Side-chain swaps in a minibinder against archaeal prefoldin subunit beta

The starting design was a 70-residue minibinder, two helices joined by a long loop, that sat against the helices of an archaeal prefoldin subunit beta.

Target sequence: MLSKMESEETQKKIAQLQSLEQNLQNFLMQKQTFQSQLIEIENALDEIEKSSGNVYKIVGSVMISSKKDDIKKDLNDKKEIVSLRISNLEKQEEKIKDKASKLQKEVLSEVGADRGEDA

Starting binder sequence: MTAEEARREIRRLLEEMADAGDERGIDNVVGPDPDDGSSPAEYLAQLRRFAAEFRRRLAEFDREERRRRQ

The binder's first helix ran along the target from Glu80 to Lys99, with binder residues Arg7, Ile10 and Arg11 gathered around the target's Leu84. The loop met the target's Arg85 and reached across to its Phe27 and Gln30, while the second helix began against the target's Asp77 and Ile81. All structures and effects described here were predicted by computer, and none was measured. Each candidate carried one swap in the binder and was compared with the current lead, the best design up to that point.

Swapping glycine 31 to proline increased predicted affinity. This loop position kept its backbone hydrogen bond to the target's Arg85, and the new ring also rested against that arginine. Elsewhere, the binder's Tyr43 gained a hydrogen bond to the same arginine, and its Asp33 met the target's Phe34. Proline probably helped by adding surface and stiffening the loop. This candidate became the current lead.

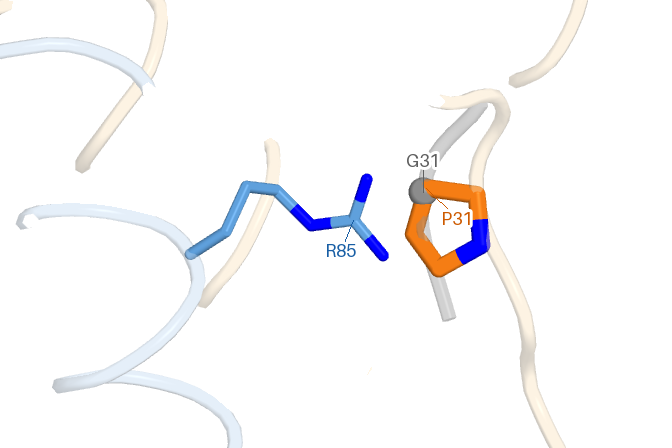
Glycine 31 to proline beside the target's Arg85, with the old side chain in gray, the new one in orange and the target in blue. Only one of the repeated predictions is pictured each time, with dashes for its possible hydrogen bonds; the text follows the consensus of the predictions, so the two can differ.

With leucine 14 changed to aspartate, the candidate underperformed badly in silico. Leu14, in the first helix, had lain against the target's Arg85 and Asn88, and without it the binder could not be placed reliably. A nearby arginine might seem to invite an acid, but the site apparently needed nonpolar bulk, and a carboxylate is costly to bury.

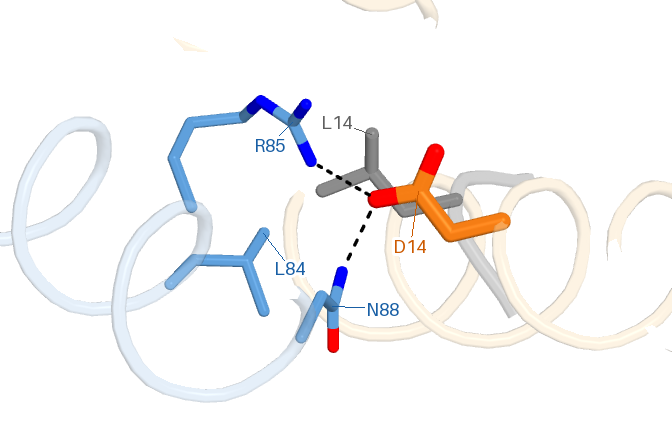
Leucine 14 to aspartate, with the target's Leu84, Arg85 and Asn88.

Changing isoleucine 10 to tyrosine sharply decreased predicted affinity. Ile10 had made a hydrophobic contact from the first helix to the target's Leu84. The candidate gave no trustworthy complex to inspect, but a plausible reading is that the aromatic ring was too large for the space.

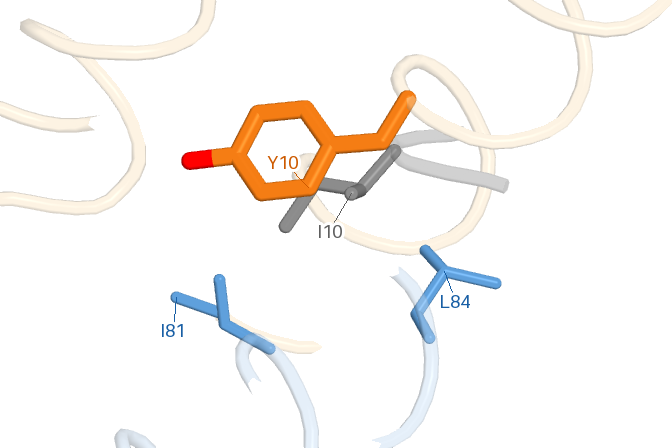
Isoleucine 10 to tyrosine, near the target's Ile81 and Leu84.

Arginine 7 to asparagine left predicted affinity about the same. In the current lead, this first-helix arginine leaned on the target's Glu80. Asparagine kept that contact and touched the target's Leu84 too, while the binder's Asp27 lost contact with the target's Ile96. The positive charge seemed dispensable, but with nothing gained, Arg7 stayed.

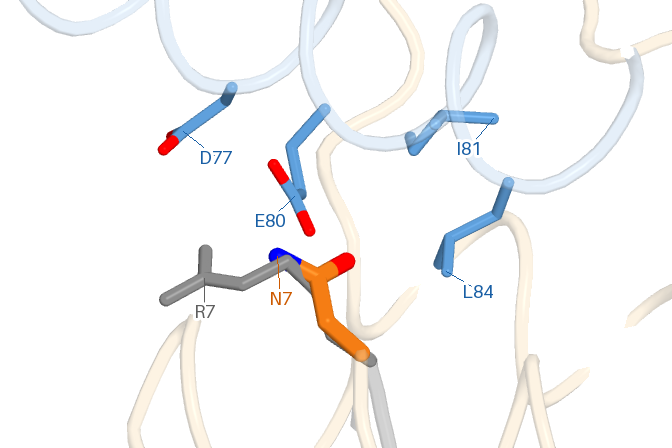
Arginine 7 to asparagine, with the target's Asp77, Glu80, Ile81 and Leu84.

The candidate carrying aspartate 22 to alanine performed on a par with the current lead in silico. At the end of the first helix, a salt bridge to the target's Lys99 gave way to a backbone hydrogen bond with the same lysine. The trade may have been roughly even, and the swap was not kept.

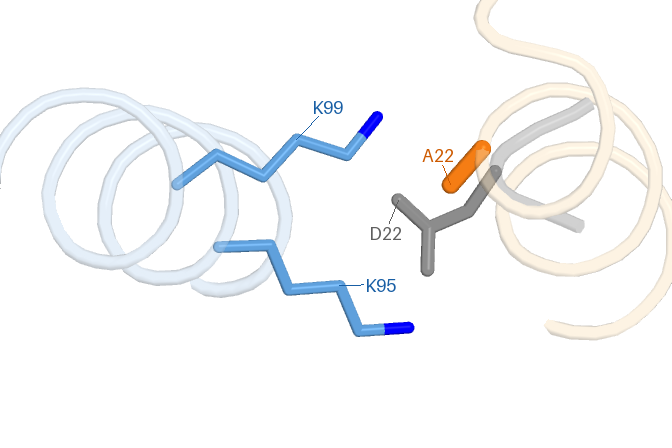
Aspartate 22 to alanine, beside the target's Lys95 and Lys99.

Aspartate 33 to lysine made no appreciable difference to predicted affinity. The loop lost its salt bridge to the target's Arg85, though lysine still lay against the target's Phe34, and the binder's Pro40 picked up the target's Ile81. Tolerance of a full charge reversal suggested that this bridge contributed little. Asp33 was retained.

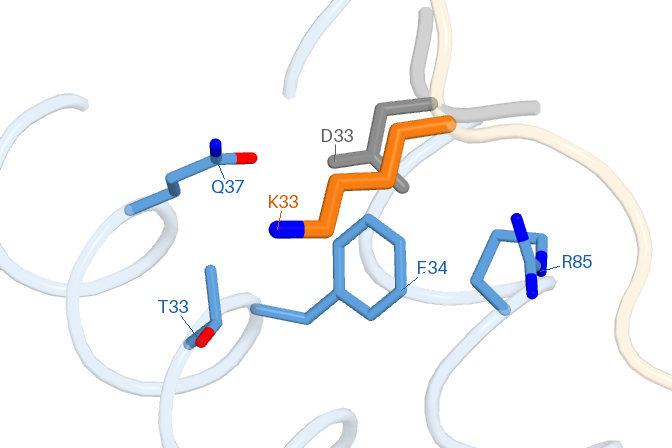
Aspartate 33 to lysine, among the target's Thr33, Phe34, Gln37 and Arg85.

After a swap of proline 32 to arginine, predicted affinity decreased. The backbone hydrogen bond to the target's Arg85 survived, but the binder's neighbouring Pro31 no longer rested on that residue. Removing the ring probably loosened the loop, and a positive charge so near the target's arginine may have added to the cost.

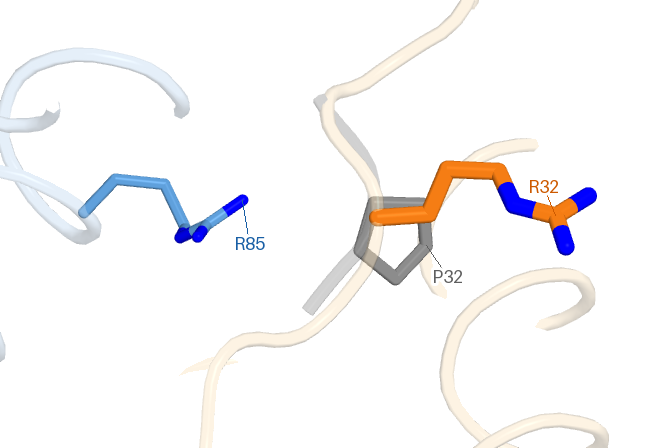
Proline 32 to arginine, next to the target's Arg85.

Arginine 7 to methionine roughly matched the current lead in silico. Methionine spread over the target's Asp77, Glu80 and Ile81, where arginine had rested only on Glu80. The broader contact brought no benefit and was not carried forward. Together with the asparagine result, it pointed to a permissive position.

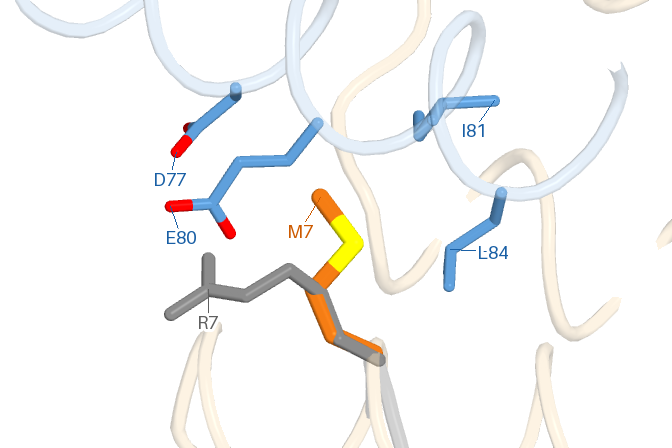
Arginine 7 to methionine, with the target's Asp77, Glu80, Ile81 and Leu84.

The tyrosine 43 to methionine candidate underperformed in silico. From the second helix, methionine still reached the target's Ile81 but could not replace the hydrogen bond to its Arg85. The binder's Asp33 also lost its salt bridge to that arginine, and contacts shifted at binder positions 10, 22 and 29. Tyrosine's rigid ring and hydroxyl may have helped seat the wider interface.

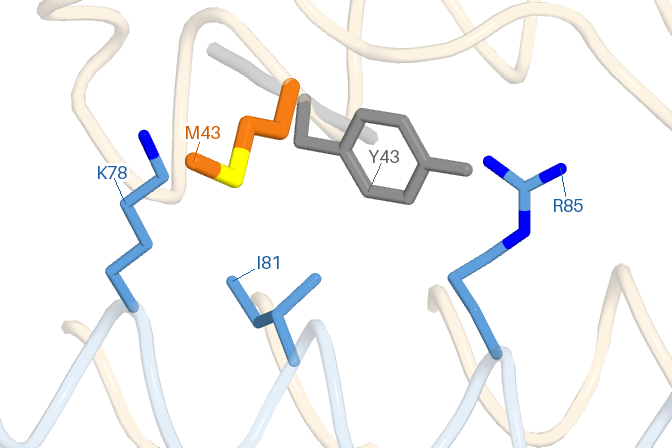
Tyrosine 43 to methionine, near the target's Lys78, Ile81 and Arg85.

With aspartate 22 changed to serine, the candidate outperformed the current lead in silico and took its place. The salt bridge to the target's Lys99 was replaced by hydrogen bonds to that lysine from both backbone and side chain. A neutral polar residue may suit this helix end better than either an acid or the alanine tried earlier.

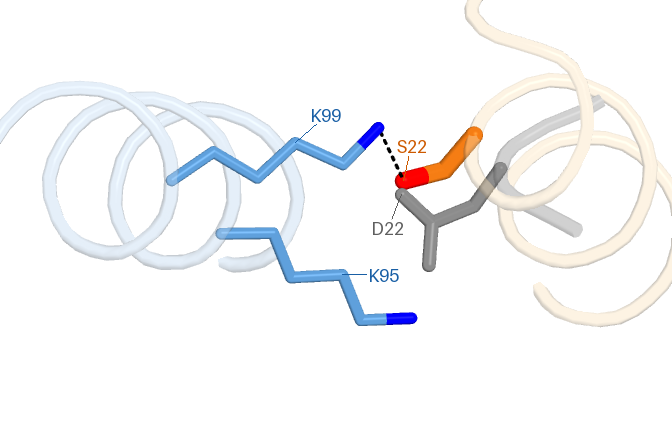
Aspartate 22 to serine, beside the target's Lys95 and Lys99.

Proline 32 to tyrosine brought a large decrease in predicted affinity. As with arginine here, the backbone bond to the target's Arg85 persisted while the binder's Pro31 stopped resting against it. The binder's Pro34 also came off the target's Ile81, and its Asp36 lost a salt bridge to the target's Lys78. New contacts from binder residues Val29 and Val30 did not compensate. Losses with two such different replacements suggested that proline held the loop in shape.

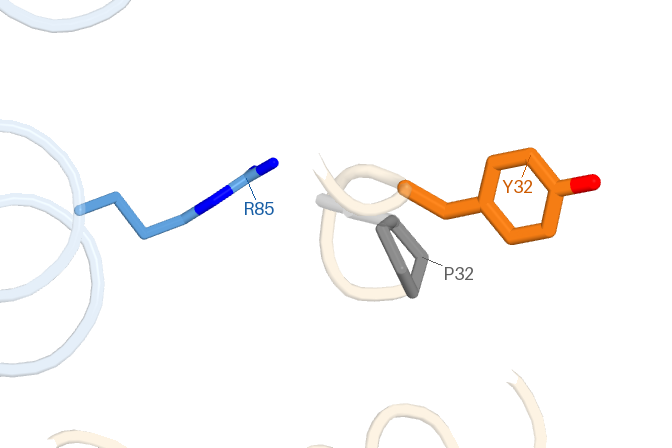
Proline 32 to tyrosine, next to the target's Arg85.

Changing proline 40 to leucine increased predicted affinity, and the swap was carried forward. At the start of the second helix, proline had touched only the target's Asp77. Leucine covered the target's Asp77, Glu80 and Ile81 and made a backbone hydrogen bond to Asp77. Proline lacks an amide hydrogen and restricts the backbone, so its removal may have mattered more than the side chain that arrived.

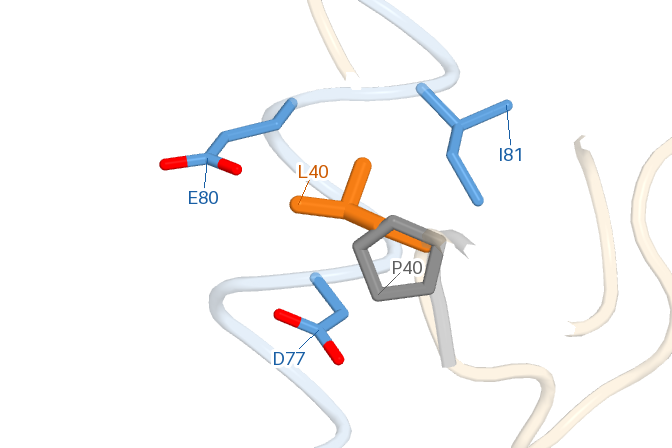
Proline 40 to leucine, with the target's Asp77, Glu80 and Ile81.

Taking leucine 40 to serine left predicted affinity essentially level. Serine gave up leucine's packing but kept the backbone bond to the target's Asp77 and bonded to it through the hydroxyl as well. The binder's Arg7 moved its salt bridge from the target's Glu80 to Asp77. The result fitted the idea that leaving proline behind was what counted, although polar contact could also have offset lost packing. Leu40 stayed.

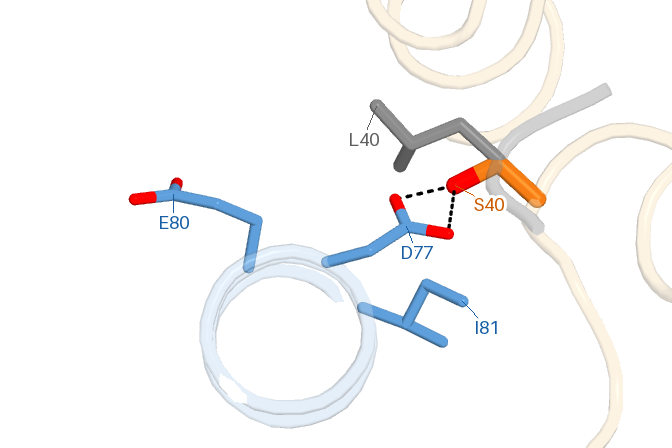
Leucine 40 to serine, with the target's Asp77, Glu80 and Ile81.

Serine 22 to asparagine performed much like the current lead in silico. Asparagine only grazed the target's Lys95 and Lys99, and the binder's Leu40 lost its backbone bond to the target's Asp77. Neither that bond nor serine's bonds to the target's Lys99 therefore seemed essential, so these contacts did not fully explain the earlier gains. Ser22 was kept.

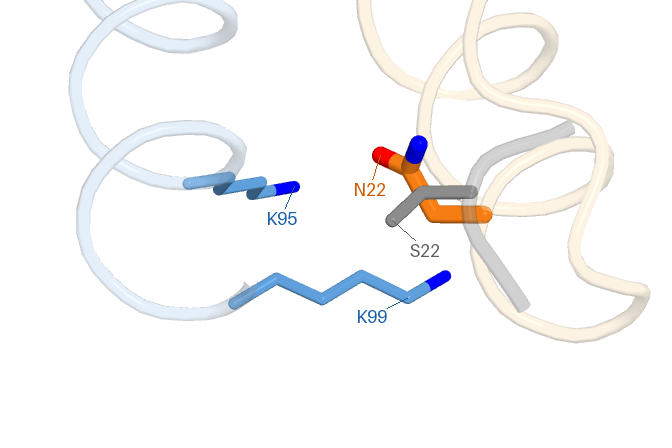
Serine 22 to asparagine, beside the target's Lys95 and Lys99.

On swapping aspartate 36 to glutamine, predicted affinity held steady. The loop's salt bridge to the target's Lys78 dwindled to a marginal contact. Ion pairs open to water often contribute little, which may have been the case here.

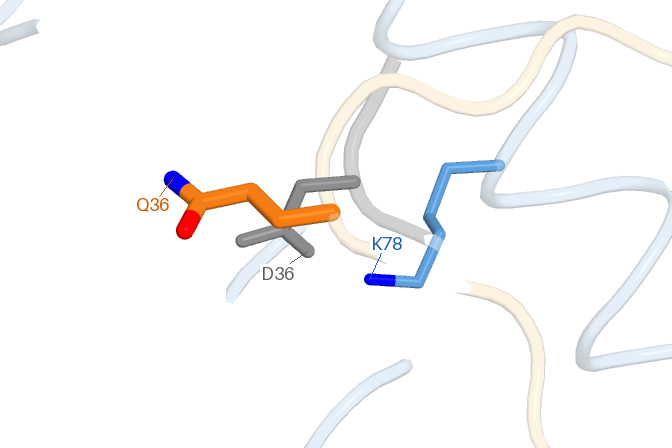
Aspartate 36 to glutamine, near the target's Lys78.

Aspartate 36 to serine was likewise neutral in silico. The bridge to the target's Lys78 disappeared again, while the binder's Asp27 gained a backbone hydrogen bond to the target's Asn23. Both a longer and a shorter uncharged residue could evidently stand in for Asp36, though neither was adopted.

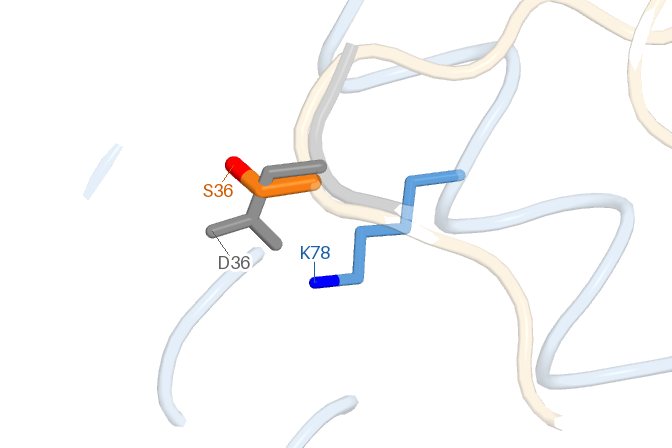
Aspartate 36 to serine, near the target's Lys78.

Serine 38 to arginine produced no real change in predicted affinity. Both residues merely brushed the target's Asp77 and Ile81 from the loop, and arginine formed no salt bridge, perhaps because it pointed toward solvent. The backbone bond from the binder's Leu40 to the target's Asp77 again vanished without apparent cost. The current lead stood.

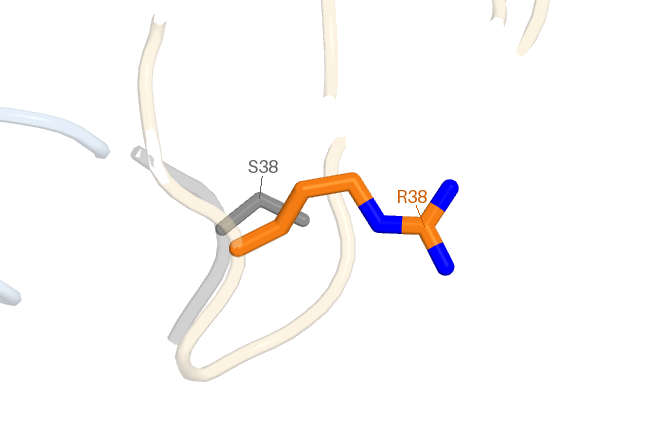
Serine 38 to arginine, with no target residue close enough to be drawn.

The serine 39 to arginine candidate underperformed by a wide margin in silico, and no dependable binding arrangement emerged. Serine had made only glancing contact with the target's Asp77 and Ile81, too little to explain the loss. It sat just before the second helix, where serine often caps the first turn, so arginine may have disturbed that structure or simply lacked room.

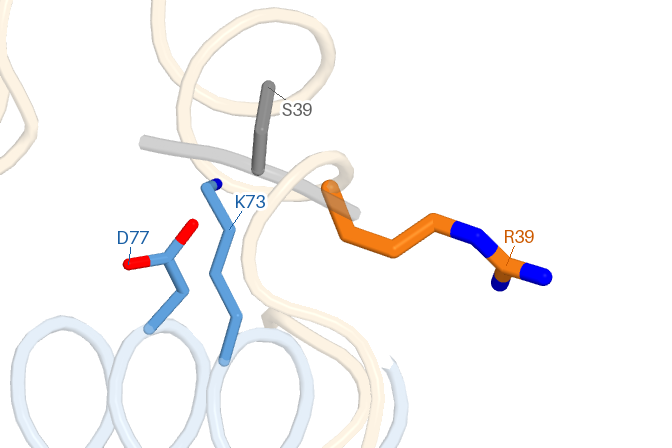
Serine 39 to arginine, laid onto the earlier design's pose, with the target's Lys73 and Asp77.

Glycine 21 to alanine decreased predicted affinity steeply. Neither residue held a consistent contact with the target, yet the binder's Ser22 lost its hydrogen bonds to the target's Lys99, and its Leu40 lost the bond to the target's Asp77. Those bonds had been shed harmlessly before, so the cause probably lay in the binder's shape. Near a helix end, glycine can adopt backbone angles that are strained for alanine.

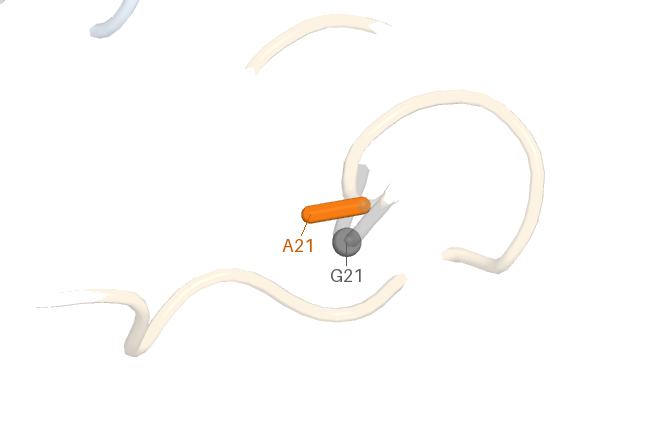
Glycine 21 to alanine, with no target residue close enough to be drawn.

The best design overall combined glycine 31 to proline, aspartate 22 to serine and proline 40 to leucine. It far outperformed the starting design in silico, and its interface was predicted with confidence.

Final binder sequence: MTAEEARREIRRLLEEMADAGSERGIDNVVPPDPDDGSSLAEYLAQLRRFAAEFRRRLAEFDREERRRRQ

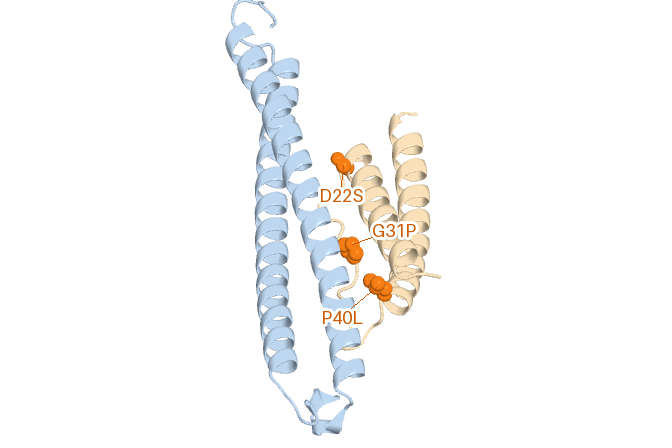
The whole final complex, with the target in pale blue, the binder in pale orange and the side chains changed from the start as orange spheres.

Against this target, the predictions favored aliphatic side chains at binder positions 10 and 14, covering the target's surface from Leu84 to Asn88. They also favored a firm loop against the target's Arg85, with prolines at binder positions 31 and 32, supported by a tyrosine at 43 lying on the target's Ile81. Binder position 22, near the target's Lys99, did best with a neutral polar residue, and position 40, facing the target's Asp77, preferred leucine or serine to proline. The charges at binder positions 7, 33 and 36 were individually replaceable, and position 38 accepted arginine.

In the binder, the predictions argued against an acid at 14, a bulky aromatic at 10, methionine at 43 and the loss of Pro32. They also favored keeping Gly21 and Ser39, small residues near the helix ends that made little or no contact with the target but appeared to maintain the binder's shape.